The starting design was an antibody Fv modelled against the DNA repair protein RadC from Enterobacterales. Its heavy chain sat over the target's C-terminal tail and one end of a nearby helix, while its light chain covered the other, more basic end of that helix.

Target sequence: MTKNEKIIVNQALDILDSHLKERSITIDNPDTIKNYLRLHLELEEREIFGVLFLDTQHKLISLEKLFMGSISSVVVHPAVVARNALILNASAVIYFHNHPSGSPDPSHADRVITKRLVSALDIFEIRSLDHLIIAKGIVTSFAEQGLI

Starting design: VH: QVQLQQSDAELVKPGASVKISCKASGYTFNSYAMHWVKQKPEQGLEWIGYIDPAKGTTKYNEKFKGKATLTADKSSSTAYMQLNSLTSEDSAVYFCKMSILDYWGQGTTLTVSS VL: DIVMTQSQKFMSTSLGNRVSVTCKASQNINQDLAWFQQKPGQSPKTLIYSADVRQSGVPDRFTGSGSGTDFTLTINNVQSEDLAEYFCQQLRTLPRTFGGGTKLEIK

Computed backbone of the complex, before any changes:
């Protein structure tokens, strides 16, 4: 990207970040969170696994890109996610990652780690609201498929 | 500890309606989809649908559209399934099931007889 | 709709033996399959999810395998408490669909 294009992307991210911090994600326009994640991940060539940490009103505390892997895989550690949630005083989370391959489907690994993360965070009464997969303009939601 | 407590067994006449409850405790009710499953004696399980308790949005197996209506009451942490126009084919045990963490209610036996 | 077939409706075995319960999907479901155990008079209990991952608290003698259309639940060293019916369920698409079940008898 050119310098000017980076400036525009960062301005868009700042606007979306403010919206997510001021409004409940569970009530807000779903396009807001999808566009926010796409801008963060669209040009990533490697698999990134991250978490949106939310407060009691489901407003964004922060987006954290916690694990970075190869083009086809990333290793996710539930203890790291739980530690970050506790440090940030998060009451809810949304998991996200990209598929650089372009496939929008949840993989076997995605389903397994999601269940492990939900189980781990449930011990601390931290709610897992969704897991979002970003694949070249498509955002797939576990919740919309009844998987959460 | 998570618990899904379903309402008591029902004996009803054909043509009536029934509303089965599933009261959740030990987890955040609004965070997870609630699924409903039908089991007839000596037969397999049939998936009826699910409800997202936070938004009230539902998805149904086409076979059960018009037969089943799923609702949720967030204040009481209770999911409901209403079954309409009952026939003997609706006699079954009905389960509620929490989505990702795989907790099941104890089941509610519905008997439809004249 | 994806049809799930468990061709073995009944199986009989002795304590300590190995048994295999099979499940076949009418189309590719990747590994989006769960196995449930239902003991008489009880609600179902998840044994295996994502085809091959054991649910927490489930004994090591239960293992799942397979991908695509052919799936197997293997019970090693069968115990008396394994008297139950076993169901598979696909979670690839809506509607969710179950196999017809396999009743395991122990002599």
């Amino acid at each position: 990207m050119t310098k000017n294009e980076k400036i525009i992307v960062n301005q868009a991210l700042d606007i979306l970040d403010s919206h997510l911090k001021e409004r409940s994600i569970t009530i807000d326009n779903p396009d807001t969170i999808k566009n926010y994640l796409r801008l963060h991940l669209e040009l990533e060539e490697r698999e990134i696994f991250g978490v949106l940490f939310l407060d009691t009103q489901h407003k964004l505390i922060s987006l954290e890109k916690l694990f970075m892997g190869s083009i086809s895989s990333v290793v996710v550690h539930p203890a790291v996610v739980a530690r970050n949630a506790l440090i940030l005083n998060a009451s809810a989370v949304i998991y996200f990652h990209n598929h650089p391959s372009g496939s929008p489907d949840p993989s076997h690994a995605d389903r397994v780690i999601t269940k492990r993360l939900v189980s781990a965070l449930d011990i601390f009464e931290i709610r897992s609201l969704d897991h979002l997969i970003i694949a070249k303009g498509i955002v797939t939601s576990f919740a919309e498929q009844g998987l959460i | 500890q998570v618990q899904l407590q379903q309402s008591d067994a029902e004996l009803v006449k054909p043509g009536a309606s029934v509303k089965i409850s599933c009261k959740a405790s030990g987890y955040t009710f609004n965070s997870y989809a609630m699924h409903w499953v039908k089991q007839k004696p000596e037969q397999g399980l049939e998936w009826i649908g699910y409800i997202d308790p936070a938004k009230g949005t539902t998805k149904y197996n086409e076979k059960f559209k018009g037969k089943a209506t799923l609702t949720a009451d967030k204040s009481s942490s209770t999911a409901y399934m209403q079954l309409n126009s009952l026939t003997s084919e609706d006699s079954a045990v009905y389960f509620c099931k929490m989505s990702i963490l795989d907790y099941w209610g104890q089941g509610t036996t519905l008997t439809v007889s004249s | 709709d994806i049809v799930m077939t468990q061709s073995q409706k009944f199986m009989s075995t002795s304590l300590g033996n190995r048994v295999s319960v099979t499940c076949k999907a009418s189309q590719n479901i990747n590994q989006d399959l769960a196995w449930f155990q239902q003991k008489p008079g009880q609600s179902p209990k998840t044994l295996i999810y994502s085809a091959d991952v054991r649910q927490s608290g489930v004994p090591d003698r239960f293992t799942g395998s397979g991908s695509g259309t052919d799936f197997t639940l293997t019970i090693n060293n069968v115990q008396s408490e394994d008297l139950a019916e076993y169901f598979c369920q696909q979670l690839r698409t809506l509607p969710r669909t179950f196999g017809g079940g396999t009743k395991l008898e122990i002599k």

Residues are numbered sequentially along each chain, not by an antibody scheme. At the centre of the interface, heavy I100 in CDR-H3 nestled among target T114, K115, V118 and I148. Heavy A33, H35, Y50 and S99 hydrogen-bonded to the backbone of the tail, while light D32 and heavy D102 formed salt bridges with target R111 and K115, respectively. All structures and outcomes here came from computational prediction, with none measured in an assay. Each variant was made from, and compared with, the best design so far, called the baseline.

The first variant carried light Q31→Y in CDR-L1, where the glutamine had rested against target H108. The swap was predicted to diminish binding sharply and was dropped. The complex could no longer be modelled with confidence, so the cause was uncertain, although a rigid aromatic ring may have been too bulky beside the histidine.

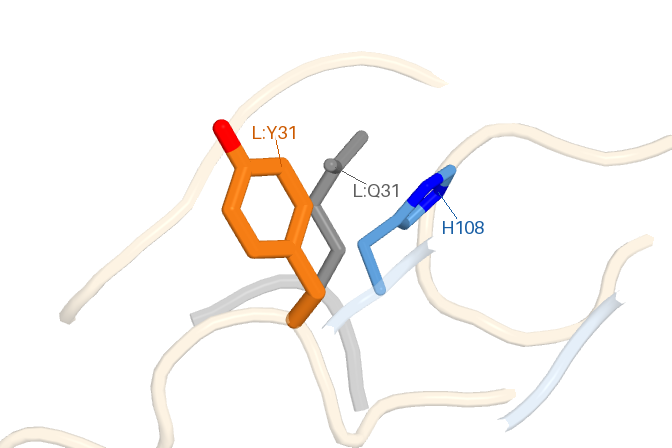
Light Q31→Y beside target H108, with the old side chain in gray, the new one in orange and target residues in blue. These views use one predicted model apiece and draw its polar contacts as dashes; the discussion ignores those that don't recur across predictions.

Light Q55→N/L91→D altered two neighbours of the helix: the CDR-L2 glutamine had hydrogen-bonded to target K115, and the CDR-L3 leucine had bonded to target R111 through its backbone. The predicted effect was positive, and the variant became the baseline. Both hydrogen bonds survived, and light D91 added a salt bridge with target R111. Elsewhere, light R92 no longer lay close to the like charge of that arginine, and heavy Y50 gained a bond to the backbone of target G146. Better charge pairing around target R111 was a plausible explanation, but neither swap was tested alone.

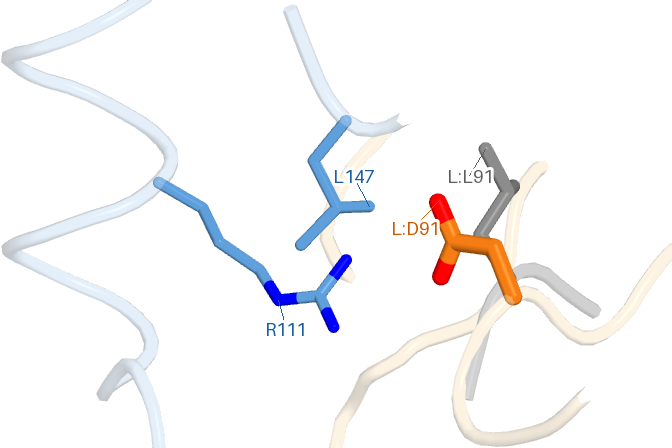
Light L91→D with target R111 and L147.

In light S50→R, a long cation replaced a CDR-L2 serine whose backbone had hydrogen-bonded to target H108. This was predicted to be severely damaging, and the serine stayed. No reliable binding geometry emerged. Arginine may have crowded a site where the loop ran close to the helix, with the target's nearby positive charges perhaps adding repulsion.

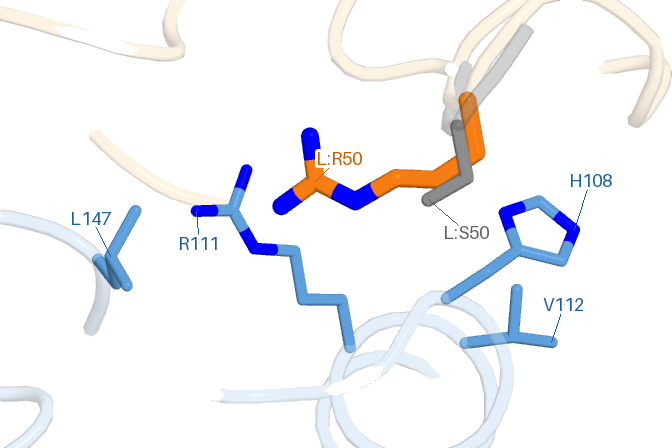
Light S50→R with target H108, R111, V112 and L147.

Heavy I100→W changed the central CDR-H3 residue, which had touched target T114, K115, V118 and I148. The predicted effect was strongly negative, leaving the baseline unchanged. The model gave no dependable placement for this variant. Isoleucine had fitted between the helix and the terminal residue, and the much larger indole probably could not occupy that space, however hydrophobic it was.

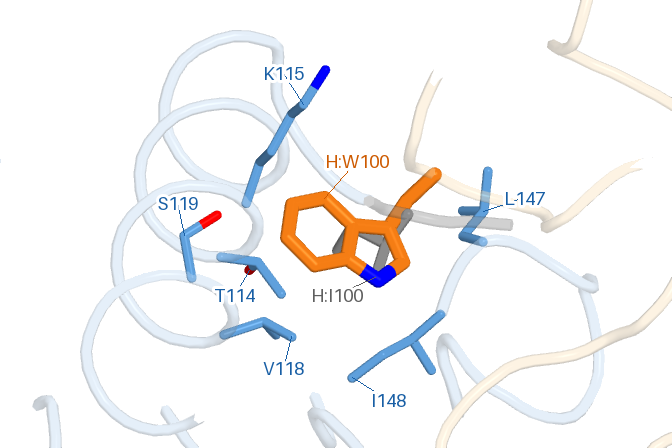
Heavy I100→W among target T114, K115, V118, S119, L147 and I148.

The next variant combined heavy Y50→M/D102→Y. The CDR-H2 tyrosine had lain against target Q145 and G146 and bonded to the backbone of target E144 and G146, while the CDR-H3 aspartate had paired with target K115. Together the swaps were predicted to diminish binding, and neither was kept. The resulting pose was too uncertain to assign contacts. Loss of the flat ring over the tail, loss of the charge facing the lysine, or both could have been responsible.

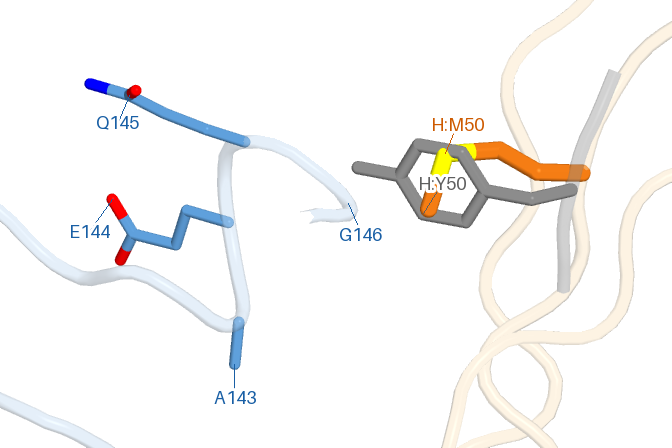
Heavy Y50→M beside target A143, E144, Q145 and G146.

Light S50→D put an acid in place of the serine whose backbone bonded to target H108. It was predicted to be highly damaging and was discarded. As with arginine, the Fv could not be placed confidently. Because opposite charges both fared badly, the position seemed to need a small, neutral side chain, even next to a basic stretch of the target.

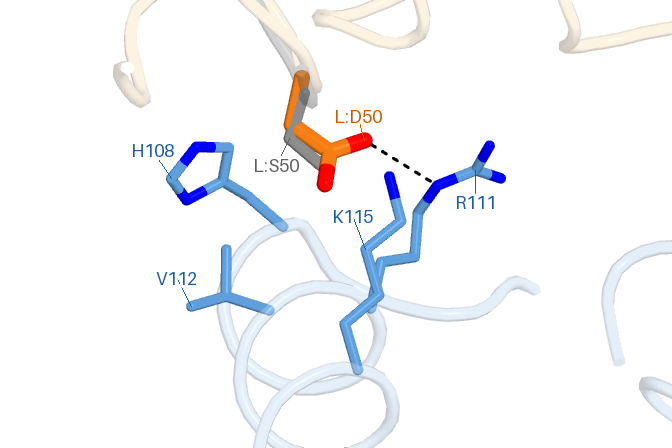
Light S50→D with target H108, R111, V112 and K115.

Light R96→Y exchanged a CDR-L3 arginine that had hydrogen-bonded to the backbone of target Q145. This swap was predicted to boost binding and was carried forward. Tyrosine preserved the bond and also leaned on target L147, although heavy S99 lost a bond to the backbone of target G146. The likely benefit was that one side chain now served both the polar backbone and the nonpolar leucine, while bringing less positive charge toward the basic helix.

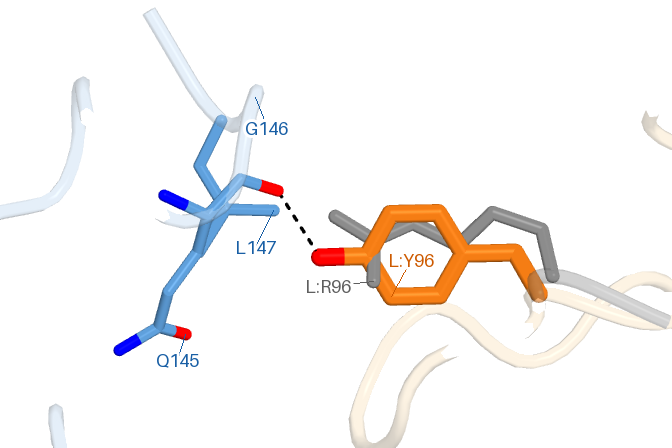
Light R96→Y with target Q145, G146 and L147.

Heavy K59→D reversed the charge of a CDR-H2 lysine that had only grazed target E144. The predicted effect was neutral, so the baseline kept its lysine. Aspartate made no consistent contact with the target, and heavy Y50 lost its bond to the backbone of target G146. The position was apparently too peripheral for its charge to matter much.

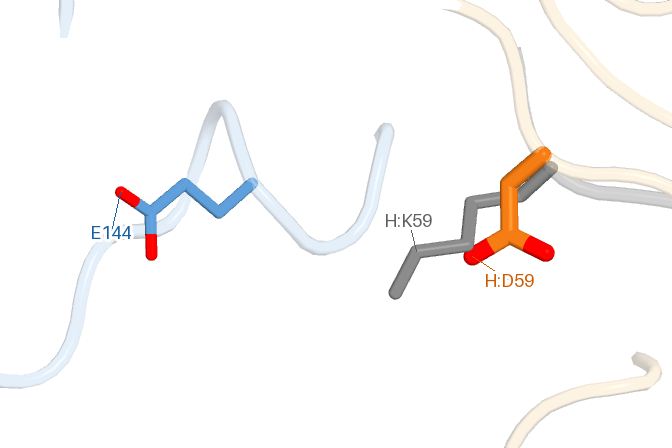
Heavy K59→D near target E144.

Heavy L101→V/D102→Y changed adjacent CDR-H3 residues, the leucine having covered target V118 and S119 and the aspartate having formed the salt bridge with target K115. The pair was predicted to diminish binding greatly and was set aside. There was no trustworthy pose to inspect. Valine may have been too short to reach the helix, and tyrosine could not supply the lost charge. Both variants containing heavy D102→Y had fallen below their baselines, which cast suspicion on that swap without isolating it.

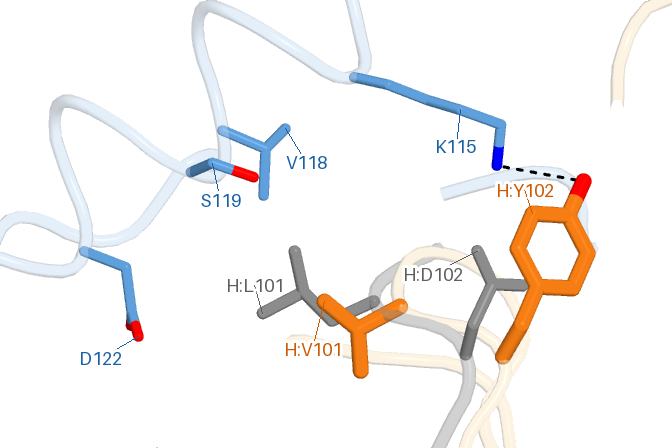
Heavy L101→V/D102→Y with target K115, V118, S119 and D122.

Heavy Y50→F removed only the hydroxyl from the tyrosine that had bonded to the backbone of target E144 and G146 and contacted target Q145 and G146. The swap was predicted to be advantageous and entered the baseline. Phenylalanine retained the packing and gave up the hydrogen bonds, with no new contact to explain the gain. One possibility was that the ring did the useful work, while the hydroxyl's bonds did not repay the cost of taking it out of water.

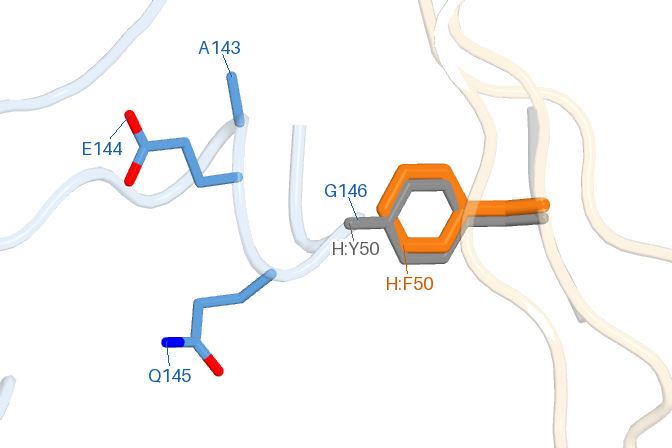
Heavy Y50→F beside target A143, E144, Q145 and G146.

Light N55→D placed a charge on the CDR-L2 residue that had been hydrogen-bonding to target K115. It was predicted to be tolerated, with no clear gain, and asparagine was retained. The hydrogen bond became a salt bridge, and light V53 gained contact with target V112. Since heavy D102 already paired with this lysine, a second acid may have had little to add.

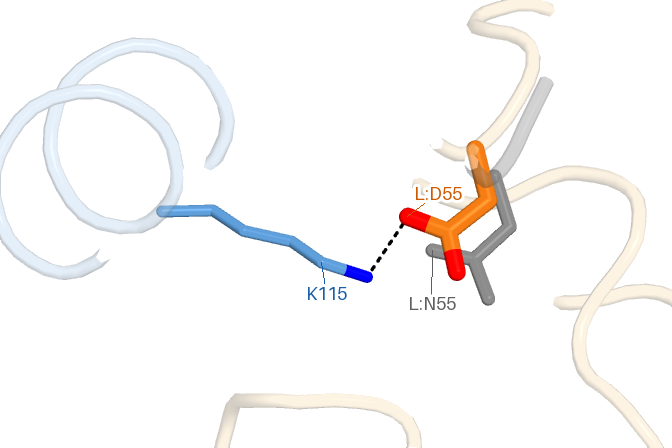
Light N55→D facing target K115.

Heavy Y32→L/light L94→F involved both chains. The CDR-H1 tyrosine had sat against target V118 and I148, whereas the CDR-L3 leucine had scarcely reached target Q145. The combination was predicted to boost binding, and both swaps were adopted. Heavy L32 kept the same nonpolar partners, and light F94 settled against target Q145. Heavy Y27 gained contacts with target E125 and R127, as did heavy T28 with target D122, while heavy K59 lost a bond to the backbone of target E144. The smaller leucine may have let CDR-H1 approach more closely, and the phenyl ring may have extended coverage of the tail, but their contributions could not be separated.

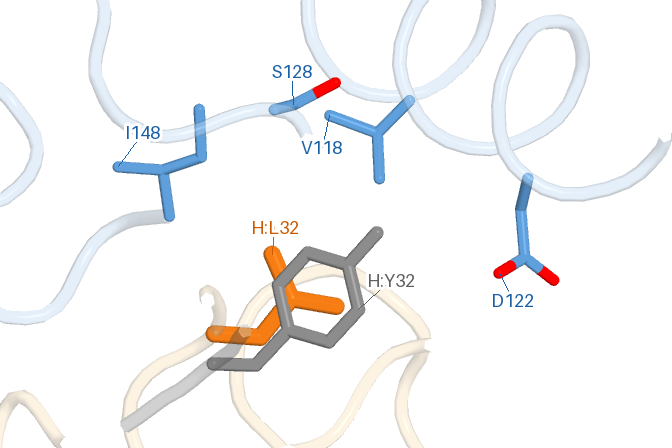
Heavy Y32→L with target V118, D122, S128 and I148.

Heavy L101→Y introduced an aromatic ring where leucine had contacted target V118 and S119. The predicted effect was negative, and leucine remained. Tyrosine found no stable contact with the target, and neighbouring heavy D102 lost its salt bridge with target K115. The larger side chain probably fitted poorly against the helix and disturbed the adjoining part of the loop.

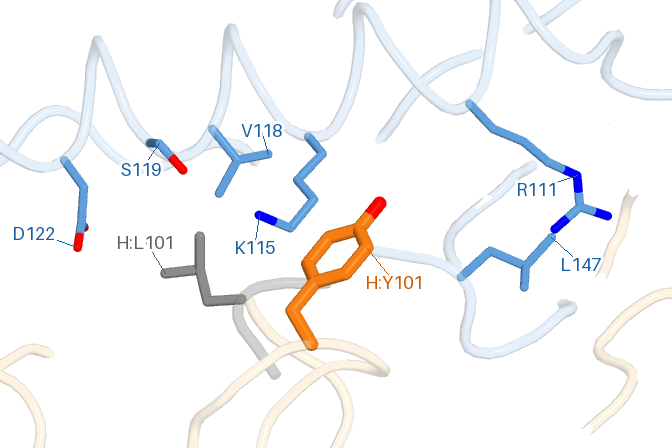
Heavy L101→Y with target R111, K115, V118, S119, D122 and L147.

Light Q31→N/Y49→F shortened the glutamine lying against target H108 and removed the hydroxyl from a framework tyrosine lying over target V112 and K115. Predicted binding was essentially unchanged, and the pair was not carried forward. Light F49 kept both contacts, which suggested that the ring sufficed there. Light N31 only brushed target H108 and light S50 lost its bond to it, but light V53 came into contact with the histidine, perhaps offsetting those losses.

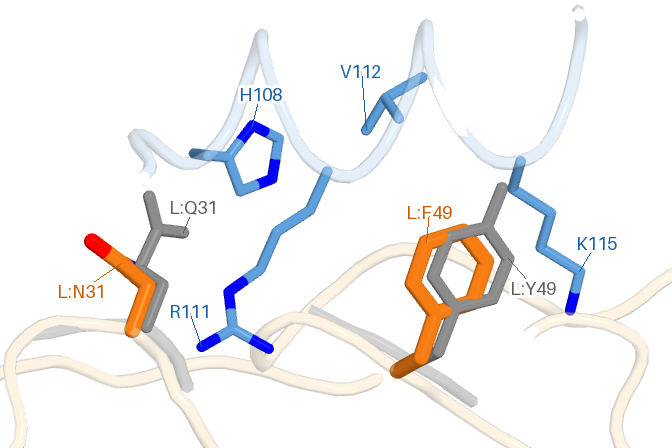
Light Q31→N/Y49→F with target H108, R111, V112 and K115.

Heavy Y27→Q replaced a CDR-H1 tyrosine that had rested on target E125 and R127 and bonded to the backbone of the former. The swap was predicted to be tolerated but brought no advantage, so the baseline stood. Glutamine made only glancing contact with target E125, while heavy L101 picked up a contact with target D122. The tyrosine's interactions at the rim may have been worth little, or the new contact may have compensated for them.

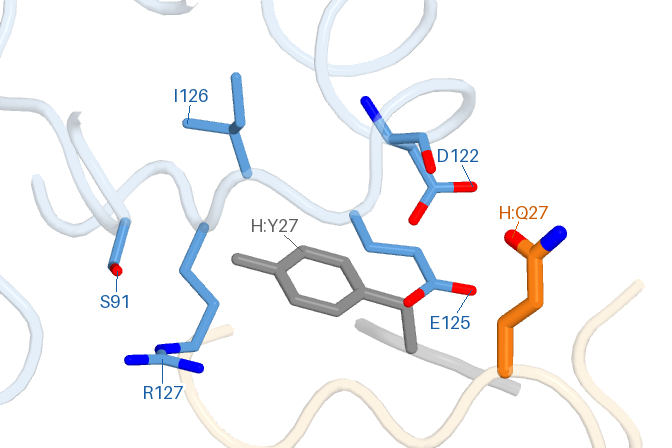
Heavy Y27→Q with target S91, D122, E125, I126 and R127.

The best design overall carried heavy Y32→L/Y50→F and light Q55→N/L91→D/L94→F/R96→Y. It was predicted to bind far better than the starting design, and its interface was modelled with confidence.

Final design: VH: QVQLQQSDAELVKPGASVKISCKASGYTFNSLAMHWVKQKPEQGLEWIGFIDPAKGTTKYNEKFKGKATLTADKSSSTAYMQLNSLTSEDSAVYFCKMSILDYWGQGTTLTVSS VL: DIVMTQSQKFMSTSLGNRVSVTCKASQNINQDLAWFQQKPGQSPKTLIYSADVRNSGVPDRFTGSGSGTDFTLTINNVQSEDLAEYFCQQDRTFPYTFGGGTKLEIK

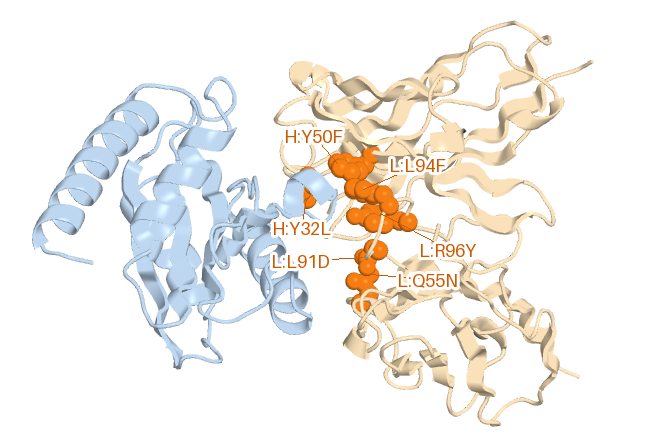
The whole final complex, with the target in pale blue, the binder in pale orange and the side chains that differ from the start as orange spheres.

For this target, the predictions favored a centre of medium-sized aliphatic side chains, with heavy I100, L101 and L32 gathered around target V118 and I148. Beside it they favored acids facing the basic helix: light D32 and D91 at target R111, and heavy D102 at target K115, where either asparagine or aspartate served as an additional partner at light position 55. The target's tail was held through its backbone by heavy A33, H35 and S99 and flanked by aromatic rings at heavy F50, light F94 and light Y96. Support for heavy L32 and for light N55, D91 and F94 over the starting residues came only from paired swaps.

The predictions disfavored large aromatics at heavy positions 100 and 101 and light position 31, either charge at light position 50, and variants that gave up the acid at heavy position 102. Heavy positions 27 and 59 at the rim were permissive. Overall, the favored binder fitted the nonpolar centre without overfilling it, balanced the charges of the helix, and met the tail with bonds to its backbone and flat rings.